Student: The target is Protein TusB, from Endozoicomonadaceae bacterium Pac_P3-11-1: MNTLHIVNKPGSPLALCQRAILPDDGILFIEDGVYCIKENLDDMKNLTQEQSIYCLKTDCQARGIVTIHPHISVIDYDIFVTLSCQYDQVISWF

The starting antibody Fv, numbered sequentially along each chain, is: VH: QVQLQESGPGLVAPSQSLSITCTVSGFRLIIYPLNWVRQPPGKGLEWLGMIQLQGGTLYNSALKSRLSISKDNSKSQVFLKMNSLHTDDTARYYCARPASFGIAYWGQGTTVTVSS VL: DIVLTQSPASLSASVGETVTITCRASGNVGNGLAWYQQKQGKSPQLLVYYVDNLQDGVPSRFSGSGSGTQYSLKINSLQPDDFGSYYCQHSRRLTTFGGGTKLEIK

Tutor: All structures and binding effects here are computed, not measured.

Student: Is VH R28->T + VH F101->E bad news for binding?

Tutor: Yes, very bad news in the prediction, which finds no reliable binding position. In the starting design, VH R28 hydrogen-bonds to target Q86, and VH F101 in CDR-H3 rests against target L41, M44, I53, H69 and I72. A charged glutamate probably suits that largely hydrophobic patch poorly, though either mutation could contribute.

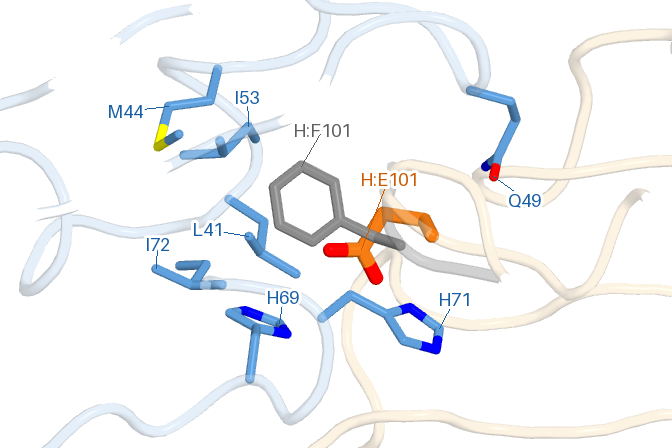
VH F101->E near target L41, M44 and I53, with the old side chain gray, the new one orange and target residues blue. Throughout, dashed lines are the polar contacts of just the one model drawn; the discussion ignores those that don't recur across predictions.

Student: How does VH L53->V + VL G30->D affect recognition?

Tutor: Predicted recognition improves greatly, making this the current lead. The shorter VH V53 in CDR-H2 keeps target S73 but leaves Y54, while VL D30 grazes target E39 instead of N40. Those contacts hardly explain the gain. The loop may settle differently, since VH Q54 moves its hydrogen bonding from target V74 to D76.

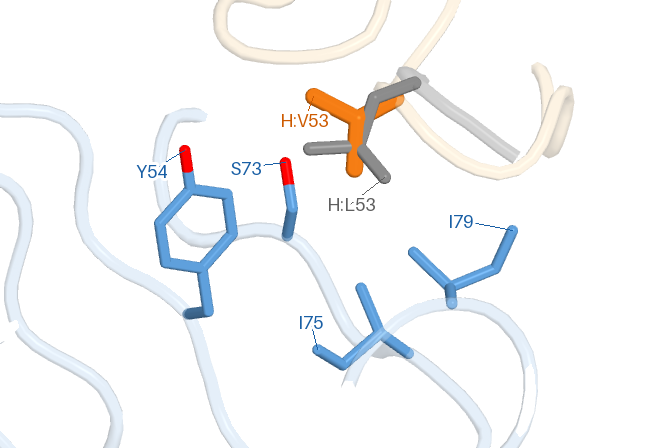
VH L53->V beside target Y54 and S73.

Student: Claim: VH Q52->T + VH Q54->M binds better than the current lead. Agree or disagree?

Tutor: Disagree; it is predicted to bind far worse. VH Q52 hydrogen-bonds to the backbone of target P70 and I72, which threonine seems too short to reach. VH M54 still lies against target I75, D76 and I79, but cannot replace glutamine's hydrogen bonds to D76.

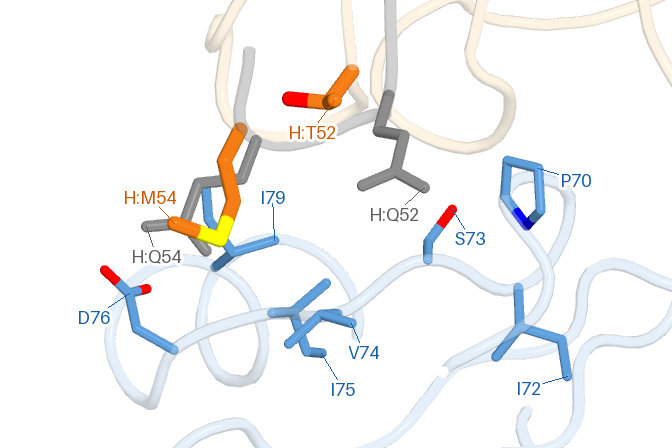
VH Q52->T + VH Q54->M with target P70, I72, D76 and I79.

Student: If VH S100->T + VH G102->H were built, would it beat the current lead?

Tutor: Probably not; they are predicted to be even. VH S100 hydrogen-bonds to the backbone of target T48 and Q51. Threonine instead touches target I53 and bonds through its own backbone to H69 and H71, perhaps an even exchange. VH H102 only brushes the target, as glycine does. The mutant is not kept.

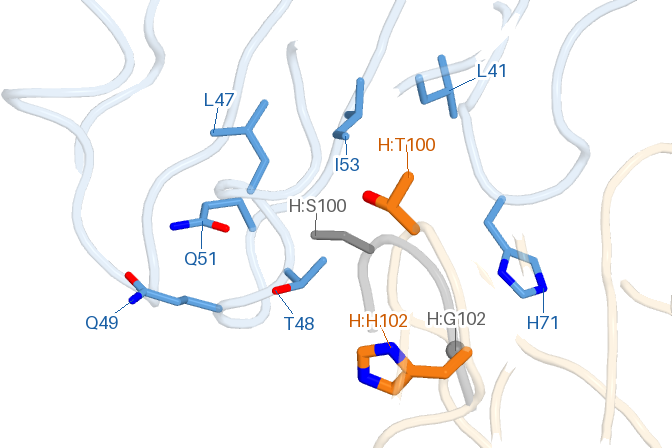
VH S100->T + VH G102->H near target T48, Q51, I53 and H71.

Student: Would VH S100->N + VL R92->T tighten or loosen the grip?

Tutor: Loosen it, by the prediction. VH N100 keeps serine's bonds and adds backbone bonds with target Q49, while VL position 92 only skims the target with either residue. Neither explains the decline, although VH Q52 loses its bond to target P70.

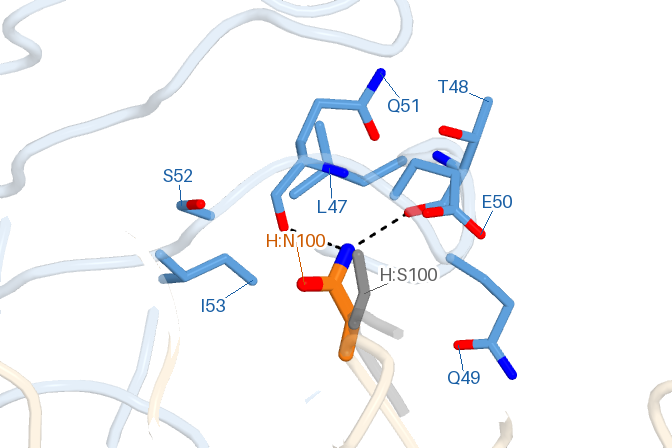
VH S100->N with target T48, Q49 and Q51.

Student: Is VH Q54->H + VH Y105->F bad news?

Tutor: Yes, predicted binding falls sharply. VH H54 touches only target I79, giving up the D76 bonds. Phenylalanine lacks the hydroxyl that links VH Y105 to target E50, and VH R97 also loses its E50 salt bridge. Two acidic target residues lose partners together, so the blame cannot be divided.

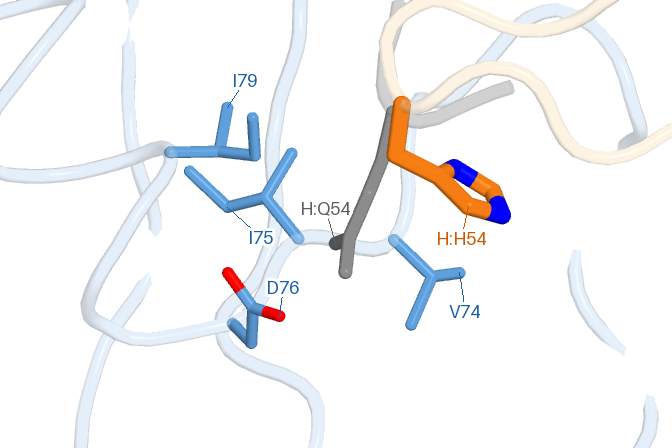
VH Q54->H near target D76 and I79.

Student: What does VL Y50->H + VL S91->A do to recognition?

Tutor: Modelled recognition looks essentially the same, so the current lead stays. VL H50 in CDR-L2 still lies against target L41 and K45, without tyrosine's hydrogen bonds to L41 and D42. VL A91 keeps contact with target H69 and P70 but loses a backbone bond. These hydrogen bonds seem dispensable here.

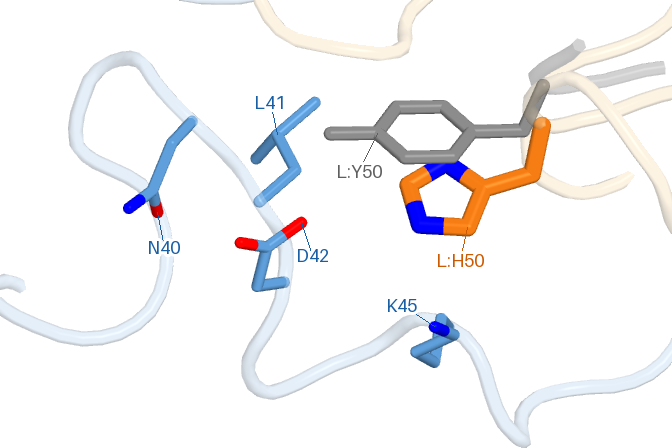
VL Y50->H beside target L41, D42 and K45.

Student: Claim: VH I103->T + VL R92->G is the better binder. Agree?

Tutor: Disagree; it is predicted to be about equal, and is set aside. VH position 103 goes from grazing target H71 to making a backbone bond with Q49. VL R92 only brushes the target around H69 and P70, which may be why its side chain is not missed.

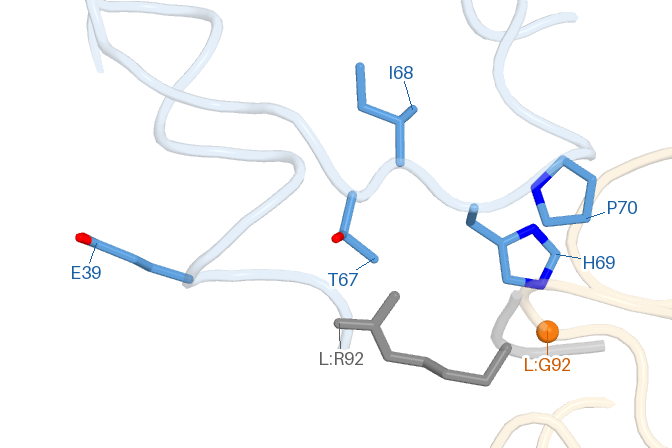
VL R92->G near target I68, H69 and P70.

Student: Would a VH R28->S + VH F101->E mutant beat the current lead?

Tutor: Probably not; its predicted binding falls short. VH S28 gives up arginine's hydrogen bonds to target Q86. VH E101 finds a hydrogen bond with target H69 but abandons L41, M44 and K45. One polar contact seems poor compensation for the ring's packing, though the lost arginine may matter too.

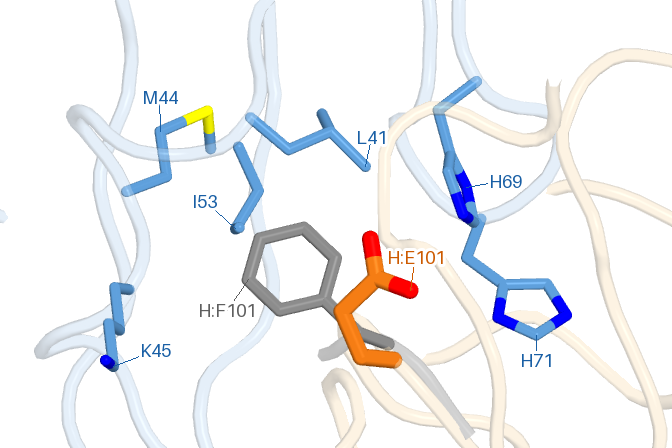
VH F101->E with target L41, M44, K45 and H69.

Student: Does VH P33->K + VL Y50->W tighten or loosen the grip?

Tutor: It is predicted to loosen it drastically, leaving no dependable model of the complex. VH P33 sits at the edge of target H71 and S73, and VL Y50 lies against L41, D42 and K45. Both replacements are bigger, so crowding is plausible, as is a loop disturbed by losing proline.

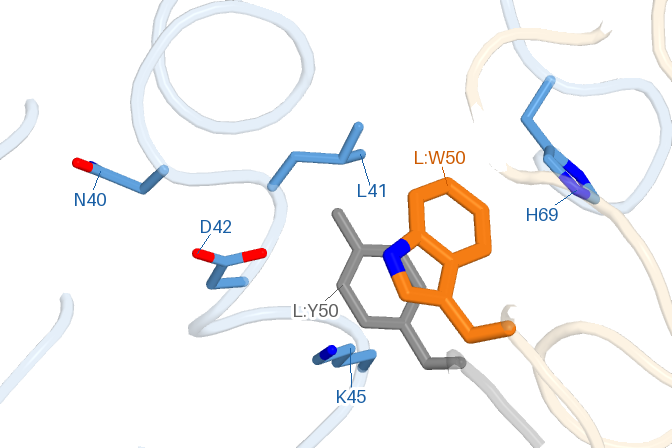
VL Y50->W beside target L41, D42 and K45.

Student: Is VH I31->Y + VH F101->Q bad news?

Tutor: Yes, severely so in the prediction, where the antibody finds no convincing placement. VH I31 in CDR-H1 lies against target Q86 and Y87, with backbone bonds to S52 and Y54, and tyrosine may be too bulky there. Glutamine also puts a polar group where VH F101 covers target L41 and M44.

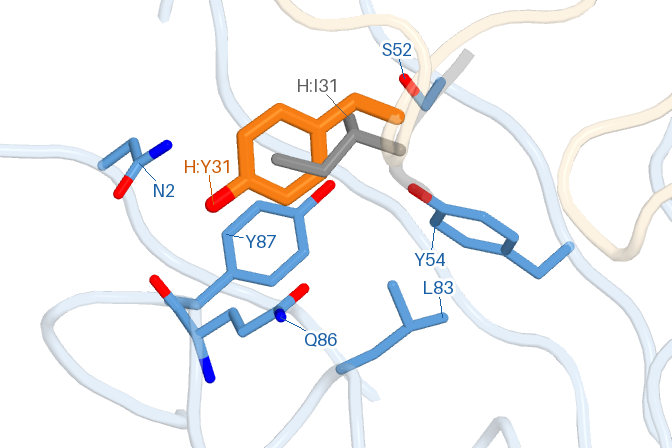
VH I31->Y near target S52, Y54, Q86 and Y87.

Student: How does VH I31->Q + VH P98->Q affect recognition?

Tutor: Predicted recognition improves, and this becomes the current lead. VH Q31 keeps the backbone bonds to target S52 and Y54 but leaves Q86 and Y87. VH Q98 touches target H71, as proline does. The benefit may be indirect: VH I30 gains target I79, and VH S100 gains I53 and a backbone bond to H71.

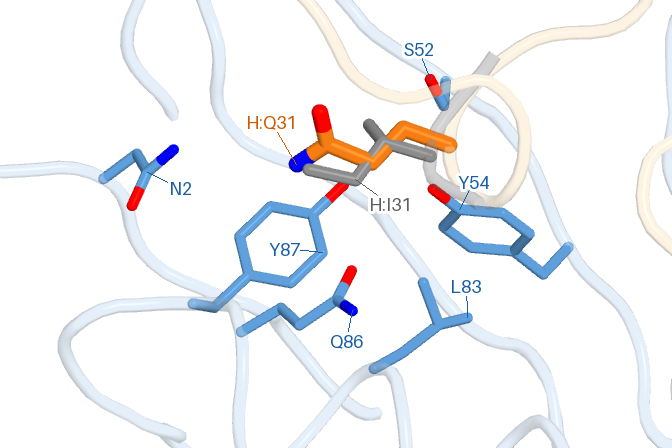
VH I31->Q with target S52, Y54, Q86 and Y87.

Student: Claim: VH L58->P + VH Y105->I improves on the current lead. Agree?

Tutor: Disagree; computed binding is about equal, so it is not adopted. VH position 58 loses target P70, position 105 loses E50, and the salt bridge from VH R97 to E50 goes too. That hints that the lost D76 bonds mattered more than E50 in VH Q54->H + VH Y105->F.

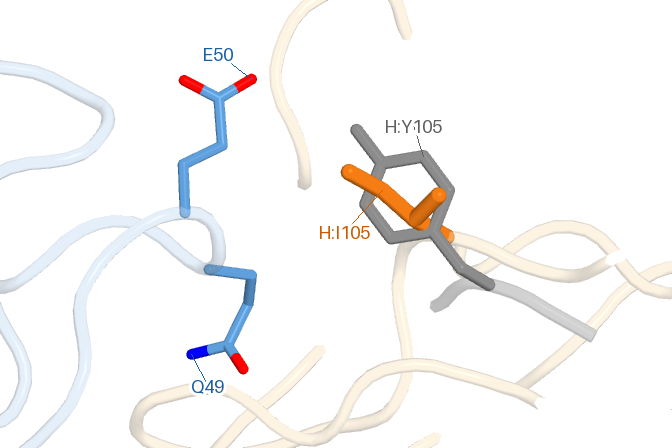
VH Y105->I near target Q49 and E50.

Student: If built, would VH Q54->M + VH L58->M come out ahead?

Tutor: Probably not; it is expected to bind worse. VH M54 touches target I75 and D76 without hydrogen bonding, and VH M58 only grazes P70. Since losing the P70 contact was just tolerated, the missing glutamine is the likelier cause.

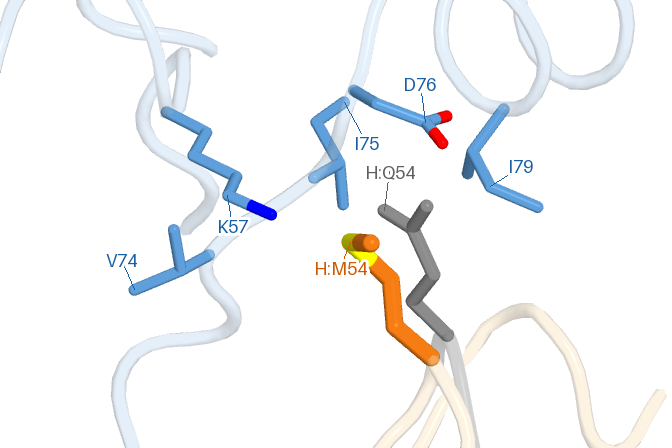
VH Q54->M beside target I75, D76 and I79.

Student: Would VH A104->T + VL T95->F tighten or loosen the grip?

Tutor: Tighten it, the prediction says, making this the current lead. VH T104 keeps alanine's contact with target Q49 and adds a hydrogen bond to E50, while VH Y105 loses its own. In CDR-L3, VL F95 reaches target P70, where threonine has no lasting contact. Aromatic rings pack well on proline, but either mutation could be responsible.

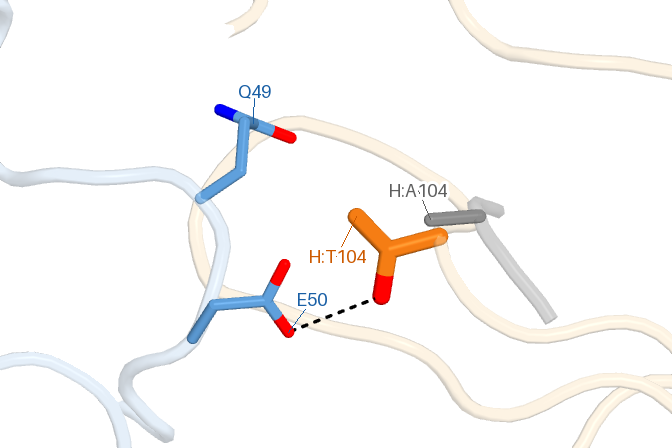
VH A104->T with target Q49 and E50.

Student: Is VH Q31->L + VH G102->Q bad news?

Tutor: Yes, predicted binding weakens. VH L31 keeps target Y54 and Y87 but loses the backbone bond to S52. VH position 102 still bonds to target Q49, now through its side chain. VH Y32 and VH R97 both lose bonds to target E50, so the loops may have shifted.

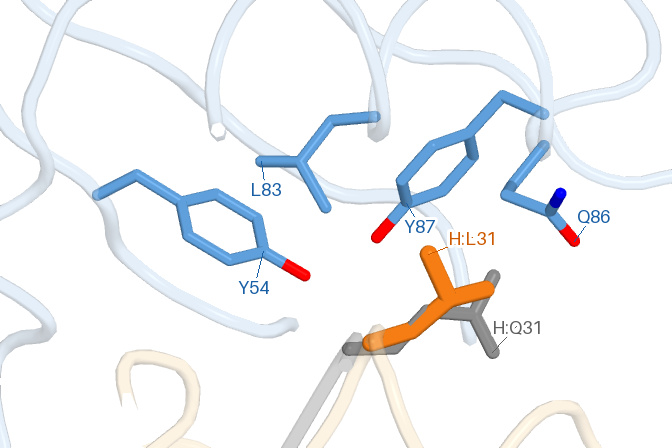
VH Q31->L near target Y54 and Y87.

Student: What does VH L34->M + VL R93->G do to recognition?

Tutor: Predicted recognition is essentially unchanged, and the current lead stands. VH position 34 has no lasting target contact either way. VL G93 loses arginine's packing on target I68 but keeps the backbone-to-backbone hydrogen bond, which needs no side chain.

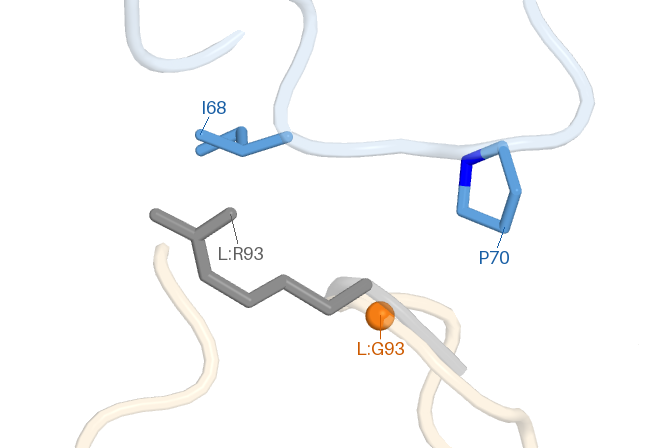
VL R93->G beside target I68 and P70.

Student: Claim: VH A99->L + VL N53->D binds better. Agree or disagree?

Tutor: Disagree; it is predicted to bind far worse. VH L99 touches target Q49 and E50 as alanine does, and VL position 53 still only skims K45. Those contacts do not explain the drop. Leucine's bulk may displace its neighbours, since VH Y32 loses target E50 and S52, and VH R97 its E50 salt bridge.

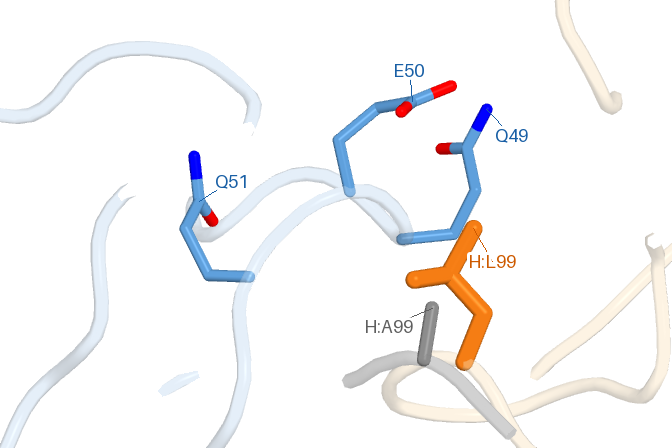
VH A99->L with target Q49, E50 and Q51.

Student: Which design is best overall?

Tutor: The one carrying VH I31->Q + VH L53->V + VH P98->Q + VH A104->T + VL G30->D + VL T95->F. It has a confidently modelled interface and is predicted to bind far better than the start: VH: QVQLQESGPGLVAPSQSLSITCTVSGFRLIQYPLNWVRQPPGKGLEWLGMIQVQGGTLYNSALKSRLSISKDNSKSQVFLKMNSLHTDDTARYYCARQASFGITYWGQGTTVTVSS VL: DIVLTQSPASLSASVGETVTITCRASGNVDNGLAWYQQKQGKSPQLLVYYVDNLQDGVPSRFSGSGSGTQYSLKINSLQPDDFGSYYCQHSRRLFTFGGGTKLEIK

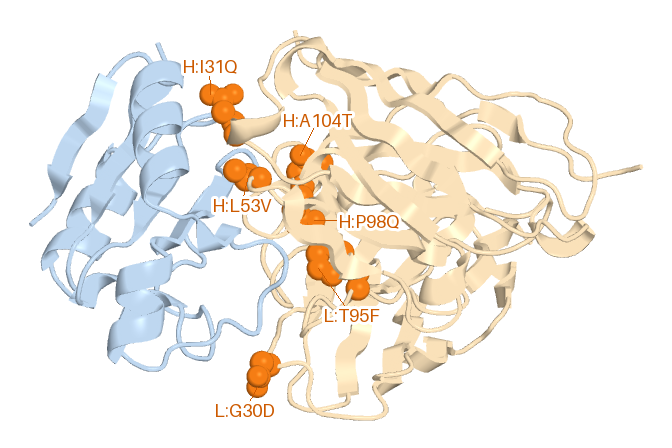
The final complex, with the target pale blue, the binder pale orange and side chains that differ from the start as orange spheres.

Student: What does this target want from a binder?

Tutor: The predictions favor a hydrophobic ring at VH 101 against target L41 and M44, and glutamines at VH 52 and VH 54 to hydrogen-bond with the target's P70 backbone and D76. They favor arginine at VH 28 for target Q86, and small residues at VH 99 and VH 100 along target T48 to Q51. The improving pairs add valine at VH 53 with aspartate at VL 30, glutamines at VH 31 and VH 98, and threonine at VH 104 for target E50 with phenylalanine at VL 95 for P70. VL 92, VL 93 and VH 105 look more forgiving.

They disfavor polar or charged residues at VH 101, replacements at VH 54 that give up hydrogen bonding, and possibly extra bulk at VH 31, VH 33, VH 99 or VL 50. Every mutant changes two positions, so each single-residue preference remains an inference.